# Nanobody design against a DUF4258 domain-containing protein

The target is a DUF4258 domain-containing protein from Nitrososphaerota incertae sedis.

Target sequence: MPVRKIRIILTNHCKARAVERYVTTQDISKIISNPVQTIYDEERQNYKSFGKAEKPPYPEQPYLVAIHNKINTSVRVITVMWTDKGGLKIIGFNKI

Starting nanobody (VHH), numbered sequentially along the chain: QVQLVESGGGLVQAGGSLRLSCTASGRTSSIESMAWFRQAPGKEREFLATVNWKSGNAYYMDSVKGRFTISRDKGKNTVYLQMDSLKPEDTAVYYCTALAYDDDYYFYWGQGTQVTVSS

This is the structural model for those sequences.
Amino acid sequence: MPVRKIRIILTNHCKARAVERYVTTQDISKIISNPVQTIYDEERQNYKSFGKAEKPPYPEQPYLVAIHNKINTSVRVITVMWTDKGGLKIIGFNKI
Amino acid sequence: QVQLVESGGGLVQAGGSLRLSCTASGRTSSIESMAWFRQAPGKEREFLATVNWKSGNAYYMDSVKGRFTISRDKGKNTVYLQMDSLKPEDTAVYYCTALAYDDDYYFYWGQGTQVTVSS
């Protein structure tokens, strides 16, 4: 796969949630650049991506989920949250 | 903004059955999925099963597949866990959770209900 530079834009909502949830811009960048899985939410017309953090602030919830628009040369990230494997399945991921 | 109340726990002999209920109130139109977890003393919380609220499609962990059935009644804002062929190792506090989406994703949790399976 070619390595592409993706411009990551955080909404004001996402910035607030990242501060509240101890999510760094590096955490978000890793998930957007190399997600374990990306799924489409047809109802909300957005995407959900997840990856595993190396140093999660909550060890019992090592997975970061990002909600974002379609990834091309840029991506707008709407919100982020930490979760565990159960939460990933509840959200709809299946490549855990 | 979503409150969950579990019921139906109790004492049952091995091989027996119980049905747990969890009723949601508040902004229930935002619910996307509901799920059951359990936690035995000294153990980590364990995910068991989830049901998609709109479709009714269910997913089960191998440890309960074939013995437990998750279902929902949208009209009553209630999710159920039918537990059959119960074993002593099923003894735990059972927790209901709801995944809701409004302006963000939120997980809501009930207070839990005790299930004790005697040998």

All structures, and all gains, losses and neutral effects, are computational estimates rather than measurements.

## CDR3 and the edge of CDR2

Step 1. If Y105W is applied to the binder, predicted binding stays about flat. Both rings rest against target I67 and M81, and tryptophan also reaches target R44. Binder S33 and D103 lose hydrogen bonds, which may offset that addition. The starting design remains the current lead.

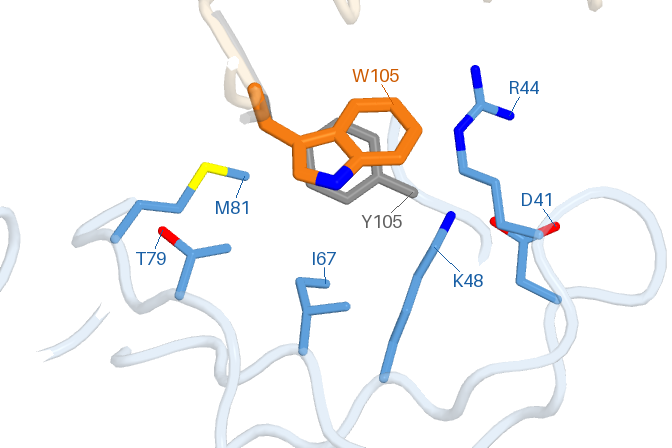
Y105W near target R44, I67 and M81, with the old side chain in gray, the new one in orange and target residues in blue. Dashes in these pictures mark polar contacts in a single prediction; the text counts only contacts that most of the models share.

Step 2. Due to K54P, the modelled interaction is undermined. This CDR2 lysine only grazes target E43, yet the variant cannot be placed reliably. Proline restricts the backbone, so a distorted loop is a plausible cause.

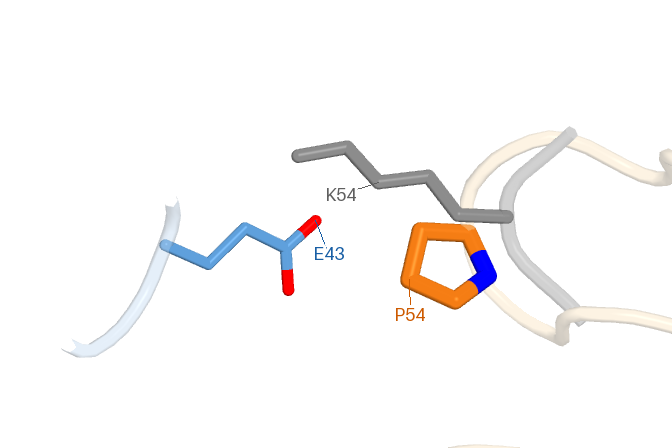
K54P beside target E43.

Step 3. Here's what D103N does: it leaves predicted affinity about the same, and it is not kept. Either residue hydrogen-bonds to target H13 through the binder's backbone, which probably explains why the charge matters little.

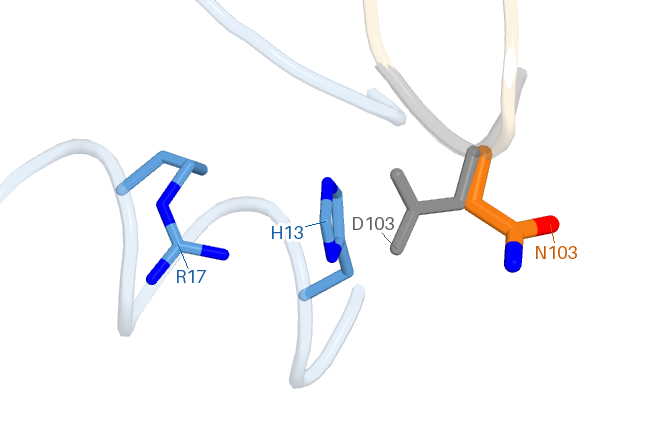
D103N with target H13 and R17.

## Nonpolar and aromatic side chains of CDR3

Step 4. Mutant L99P shows greatly diminished binding in the prediction. Leucine lies against I90 and I91 on a target helix, while the proline variant has no dependable placement. Lost nonpolar contact and backbone strain could both contribute.

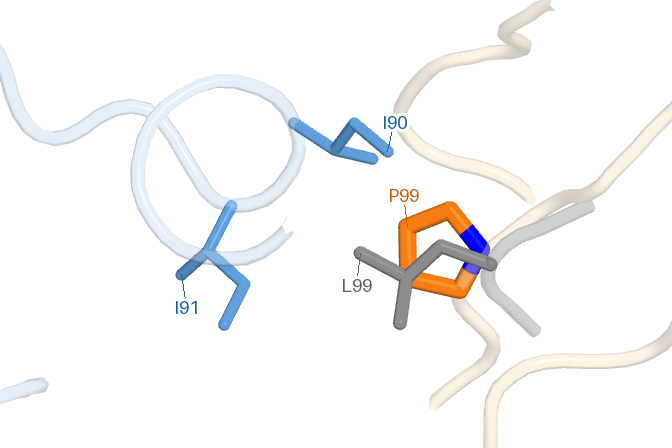
L99P with target I90 and I91.

Step 5. Compared with the current lead, the F107L variant is predicted to bind far worse. Phenylalanine spans target M81, G87, I90 and I91, and with leucine the complex becomes uncertain. A smaller side chain may be unable to cover this patch, even if it is hydrophobic.

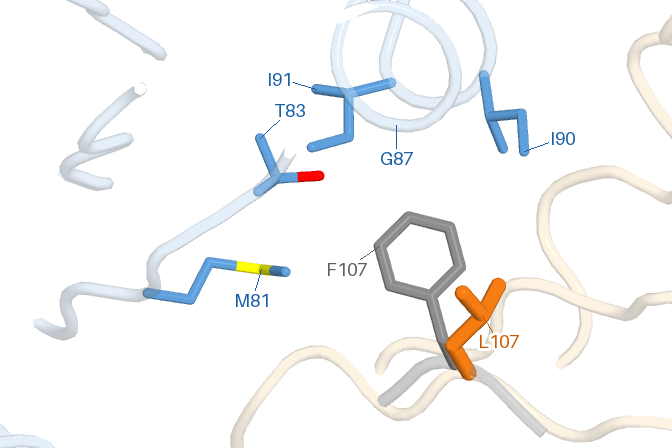
F107L among target M81, G87, I90 and I91.

Step 6. Should Y105S be made, recognition of the target is expected to deteriorate sharply. No trustworthy binding mode emerges. Small, polar serine presumably cannot replace the ring that covers target I67 and M81.

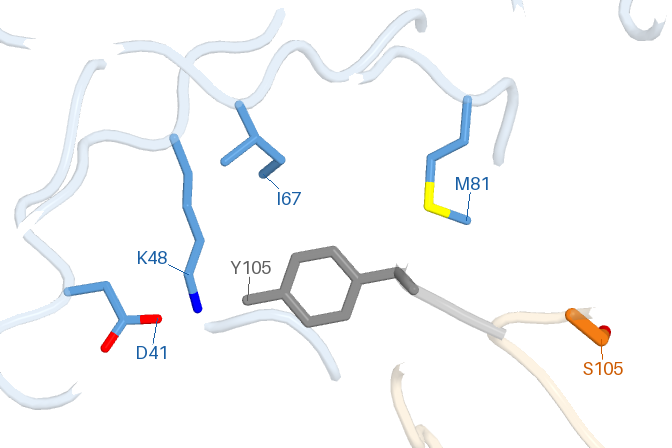
Y105S laid onto the earlier design's pose, near target I67 and M81.

Step 7. If Y101D is applied, predicted binding goes down. Tyrosine leans against target R44, whereas aspartate forms a salt bridge with it. The ring seems to be worth more than the charge pair, perhaps because water competes for charged groups.

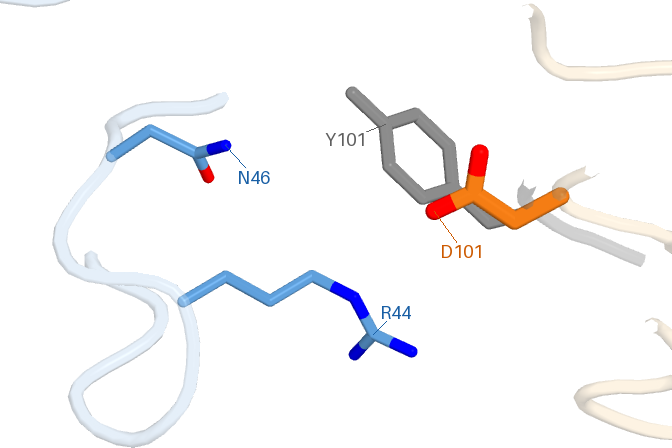
Y101D with target R44 and N46.

Step 8. Due to Y105R, the computed interaction is severely weakened, and the binder's position is unresolved. Arginine is large, but its charged tip is probably a poor substitute for an aromatic face against nonpolar target I67 and M81.

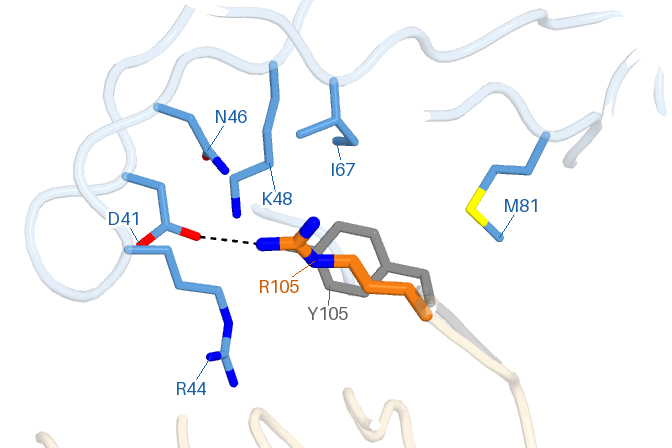
Y105R near target R44, K48, I67 and M81.

## CDR2 and the base of CDR3

Step 9. Here's what N52R does: it raises predicted affinity, and the variant becomes the current lead. Asparagine has no consistent partner on the target, and arginine sits near target K48, another positive charge. These contacts do not explain the gain.

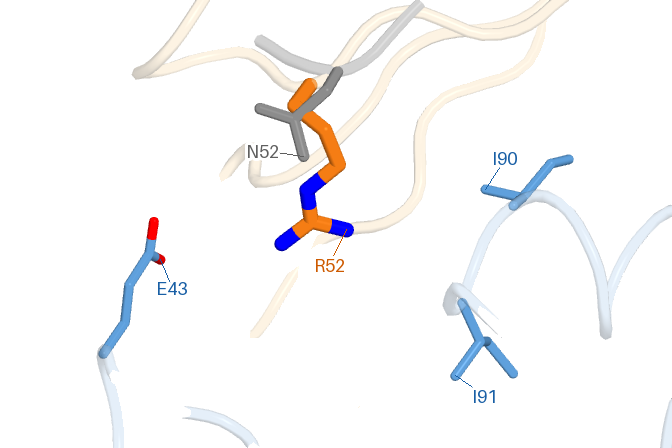
N52R with target E43, I90 and I91.

Step 10. Mutant T50S has diminished predicted binding. Threonine presses against target I90, while serine, a methyl group smaller, only brushes target K89. The current lead's hydrogen bonds from binder Y59 to target K89 and from binder Y105 to target D41 also disappear, suggesting that the methyl helps seat the binder.

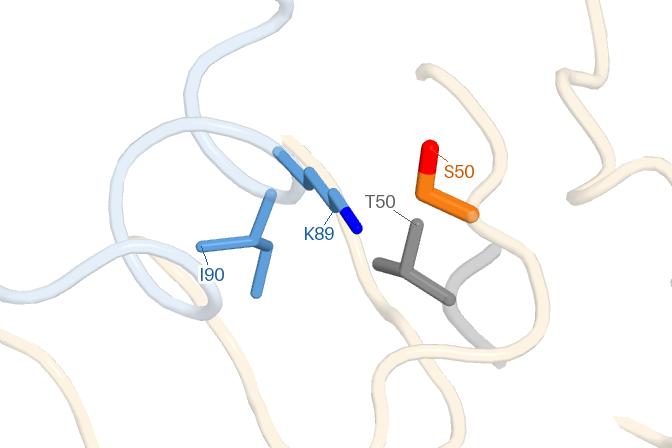
T50S beside target K89 and I90.

Step 11. Set against the current lead, L99V is computed to bind far worse, with no reliable arrangement of the complex. Valine is nonpolar but shorter than leucine. Together with the proline result, this suggests that reaching target I90 and I91 takes leucine's length and shape.

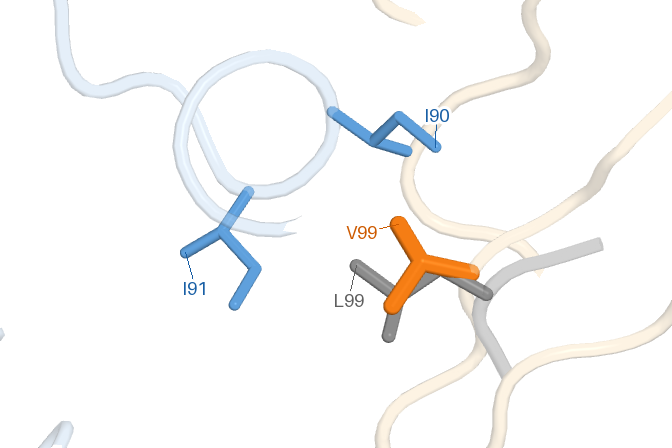
L99V with target I90 and I91.

## The loops around target D41, E43 and R44

Step 12. Should E32Y be made, recognition is predicted to improve. This CDR1 glutamate forms a salt bridge with target R44 but lies near the acidic target residues D41 and E43. Tyrosine gives up that bridge, rests against both acids, and hydrogen-bonds to target D41 and K48. Elsewhere, binder R52 gains a salt bridge with target E43, and binder Y105 loses its hydrogen bond to target D41. Relief of repulsion and the new contacts probably both help. E32Y joins N52R in the current lead.

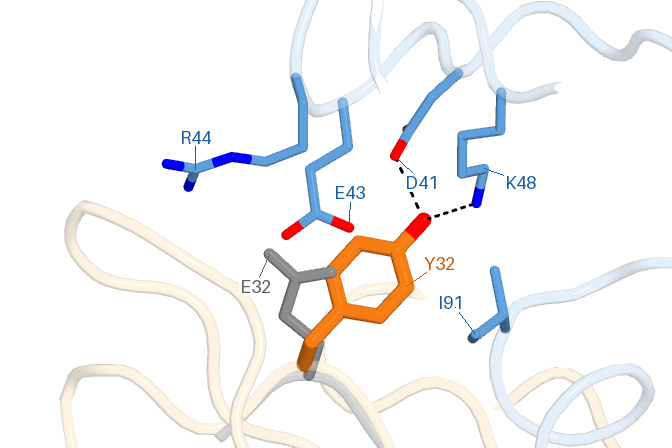
E32Y among target D41, E43, R44 and K48.

Step 13. If Y105W is applied to this lead, predicted binding goes up, and the mutation is kept. As in step 1, tryptophan retains target I67 and M81 and adds target R44, but this time nothing is lost elsewhere. That may be why a previously neutral mutation helps alongside N52R+E32Y.

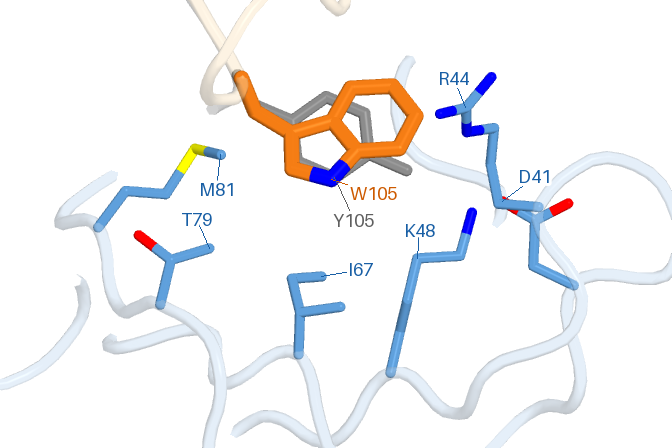
Y105W near target D41, R44, I67 and M81.

Step 14. With S55T, the modelled interaction is essentially undisturbed, and the current lead keeps serine. Neither residue makes lasting contact with the target from this CDR2 position, so the extra methyl probably has little to act on.

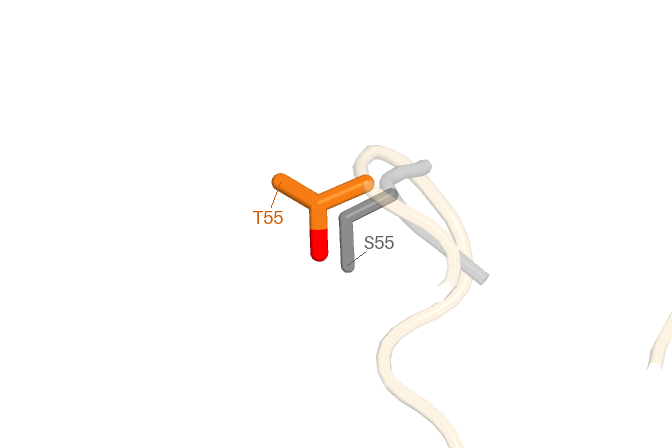
S55T, with no target residue close enough to be drawn.

Step 15. Here's what Y101R does: it lowers predicted affinity steeply. Arginine still touches target R44, but now brings a like charge to it. Binder W105 also loses target R44 and meets target I91 instead. Both charged replacements for Y101 fare worse than the ring, and here repulsion likely adds to the cost.

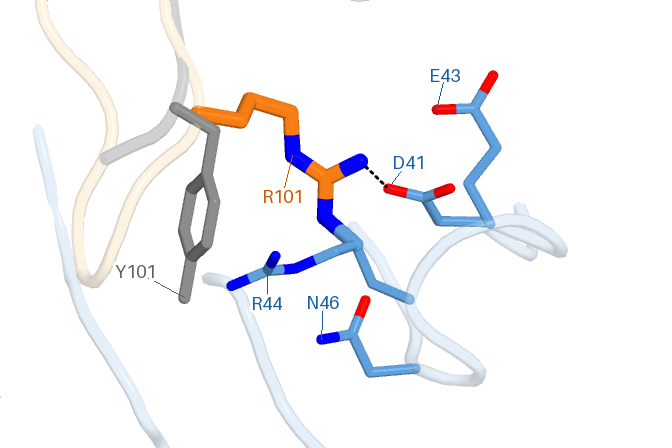
Y101R with target E43, R44 and N46.

## The end of CDR3 and position 52 of CDR2

Step 16. Mutant F107G shows drastically diminished computed binding and cannot be positioned with confidence. Glycine removes the ring that meets target G87, I90 and I91 in the current lead. As with leucine, the likely problem is too little bulk against the target helix.

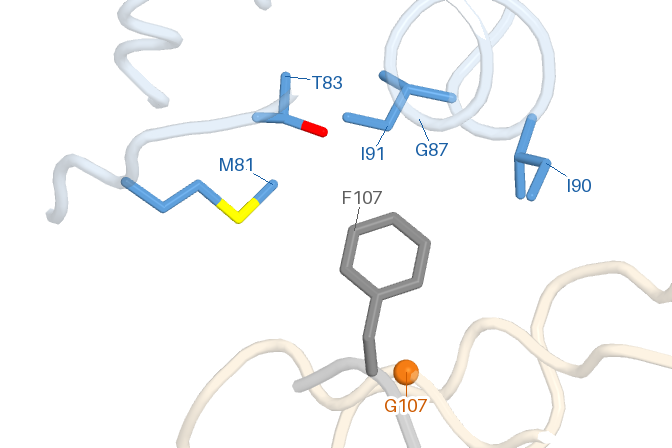
F107G among target M81, G87, I90 and I91.

Step 17. Weighed against the current lead, R52K is predicted to bind far worse. Arginine's salt bridge with target E43 is lost, lysine sits near positive target K48, and binder D104 loses its hydrogen bond to target H13. Charge alone appears insufficient, and arginine's reach and broad, flat tip may matter.

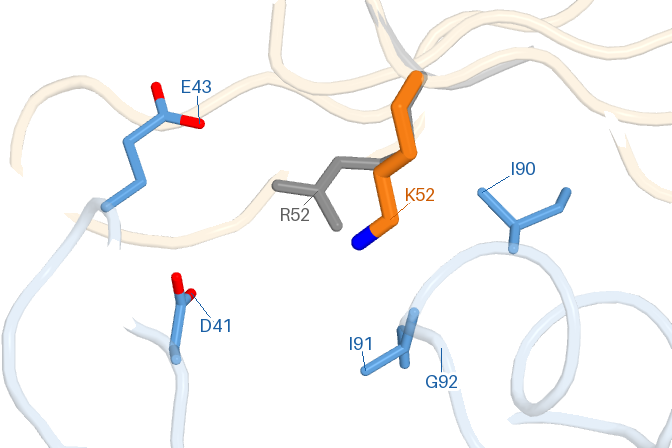
R52K near target D41, E43, I90 and I91.

Step 18. Should Y106L be made, recognition is expected to deteriorate. Both residues merely skim target R21, so direct contact does not explain the decline. The effect may be indirect, since binder R45 loses its salt bridge with target D84 and binder D104 fits less closely against target T79.

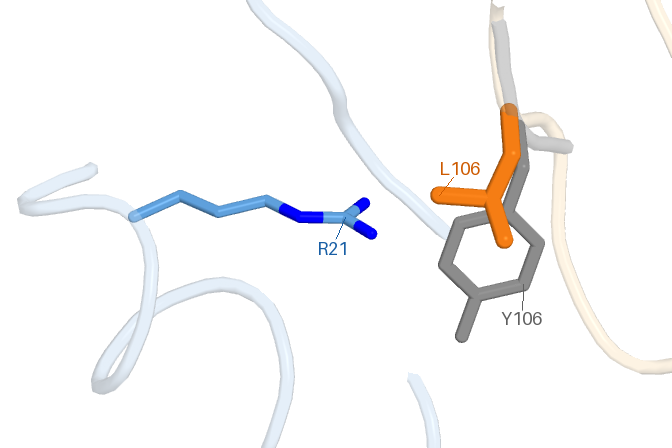
Y106L beside target R21.

Step 19. If R52N is applied, predicted binding falls sharply. Restoring asparagine removes the salt bridge with target E43 and leaves no convincing bound structure. The starting design accommodates asparagine, so the later mutations may have made the binder more dependent on arginine.

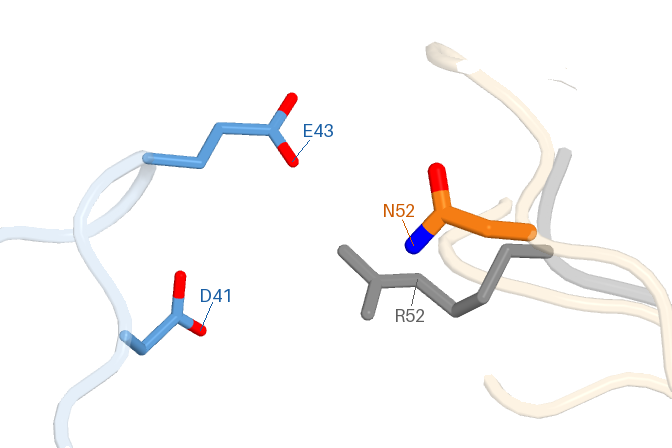
R52N with target D41 and E43.

## The whole interface

The best design overall is E32Y+N52R+Y105W. It is predicted to bind far better than the starting nanobody, and its interface is modelled with moderate confidence.

Final sequence: QVQLVESGGGLVQAGGSLRLSCTASGRTSSIYSMAWFRQAPGKEREFLATVRWKSGNAYYMDSVKGRFTISRDKGKNTVYLQMDSLKPEDTAVYYCTALAYDDDWYFYWGQGTQVTVSS

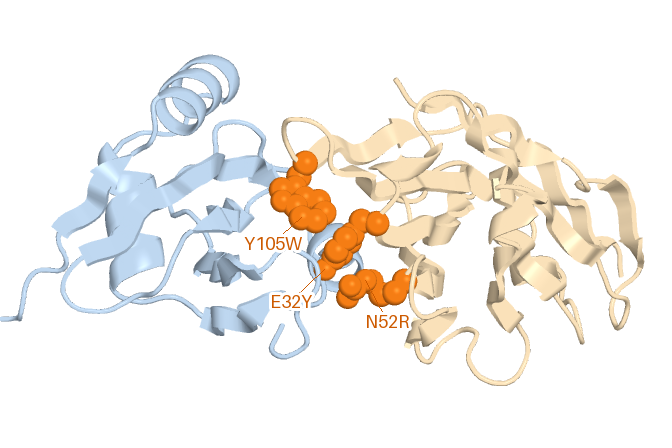
The final complex, with the target in pale blue, the binder in pale orange and the side chains of E32Y+N52R+Y105W as orange spheres.

The predictions favor close nonpolar cover of target I90 and I91, with leucine at binder position 99, phenylalanine at 107 and threonine at 50. Over target I67 and M81 they favor a large aromatic residue at binder position 105, with tryptophan ahead once Y32 and R52 are present.

Around the target's charged D41, E43, R44 and K48, the preferred binder residues are a neutral, hydrogen-bonding tyrosine at 32, arginine rather than lysine or asparagine at 52, and tyrosine at 101.

Other modelled contacts are untested by mutation. Binder D104 engages target H13, R17, R21 and T79, and binder R45 pairs with target D84. Binder S33, A35, F37, F47, Y59 and M61 line the target helix around K89 and I90.

On the binder, the predictions argue against smaller side chains at 50, 99, 105, 106 and 107, charge at 101, arginine at 105, and proline at 54 or 99. The conservative mutations at 55 and 103 are tolerated but bring no expected gain.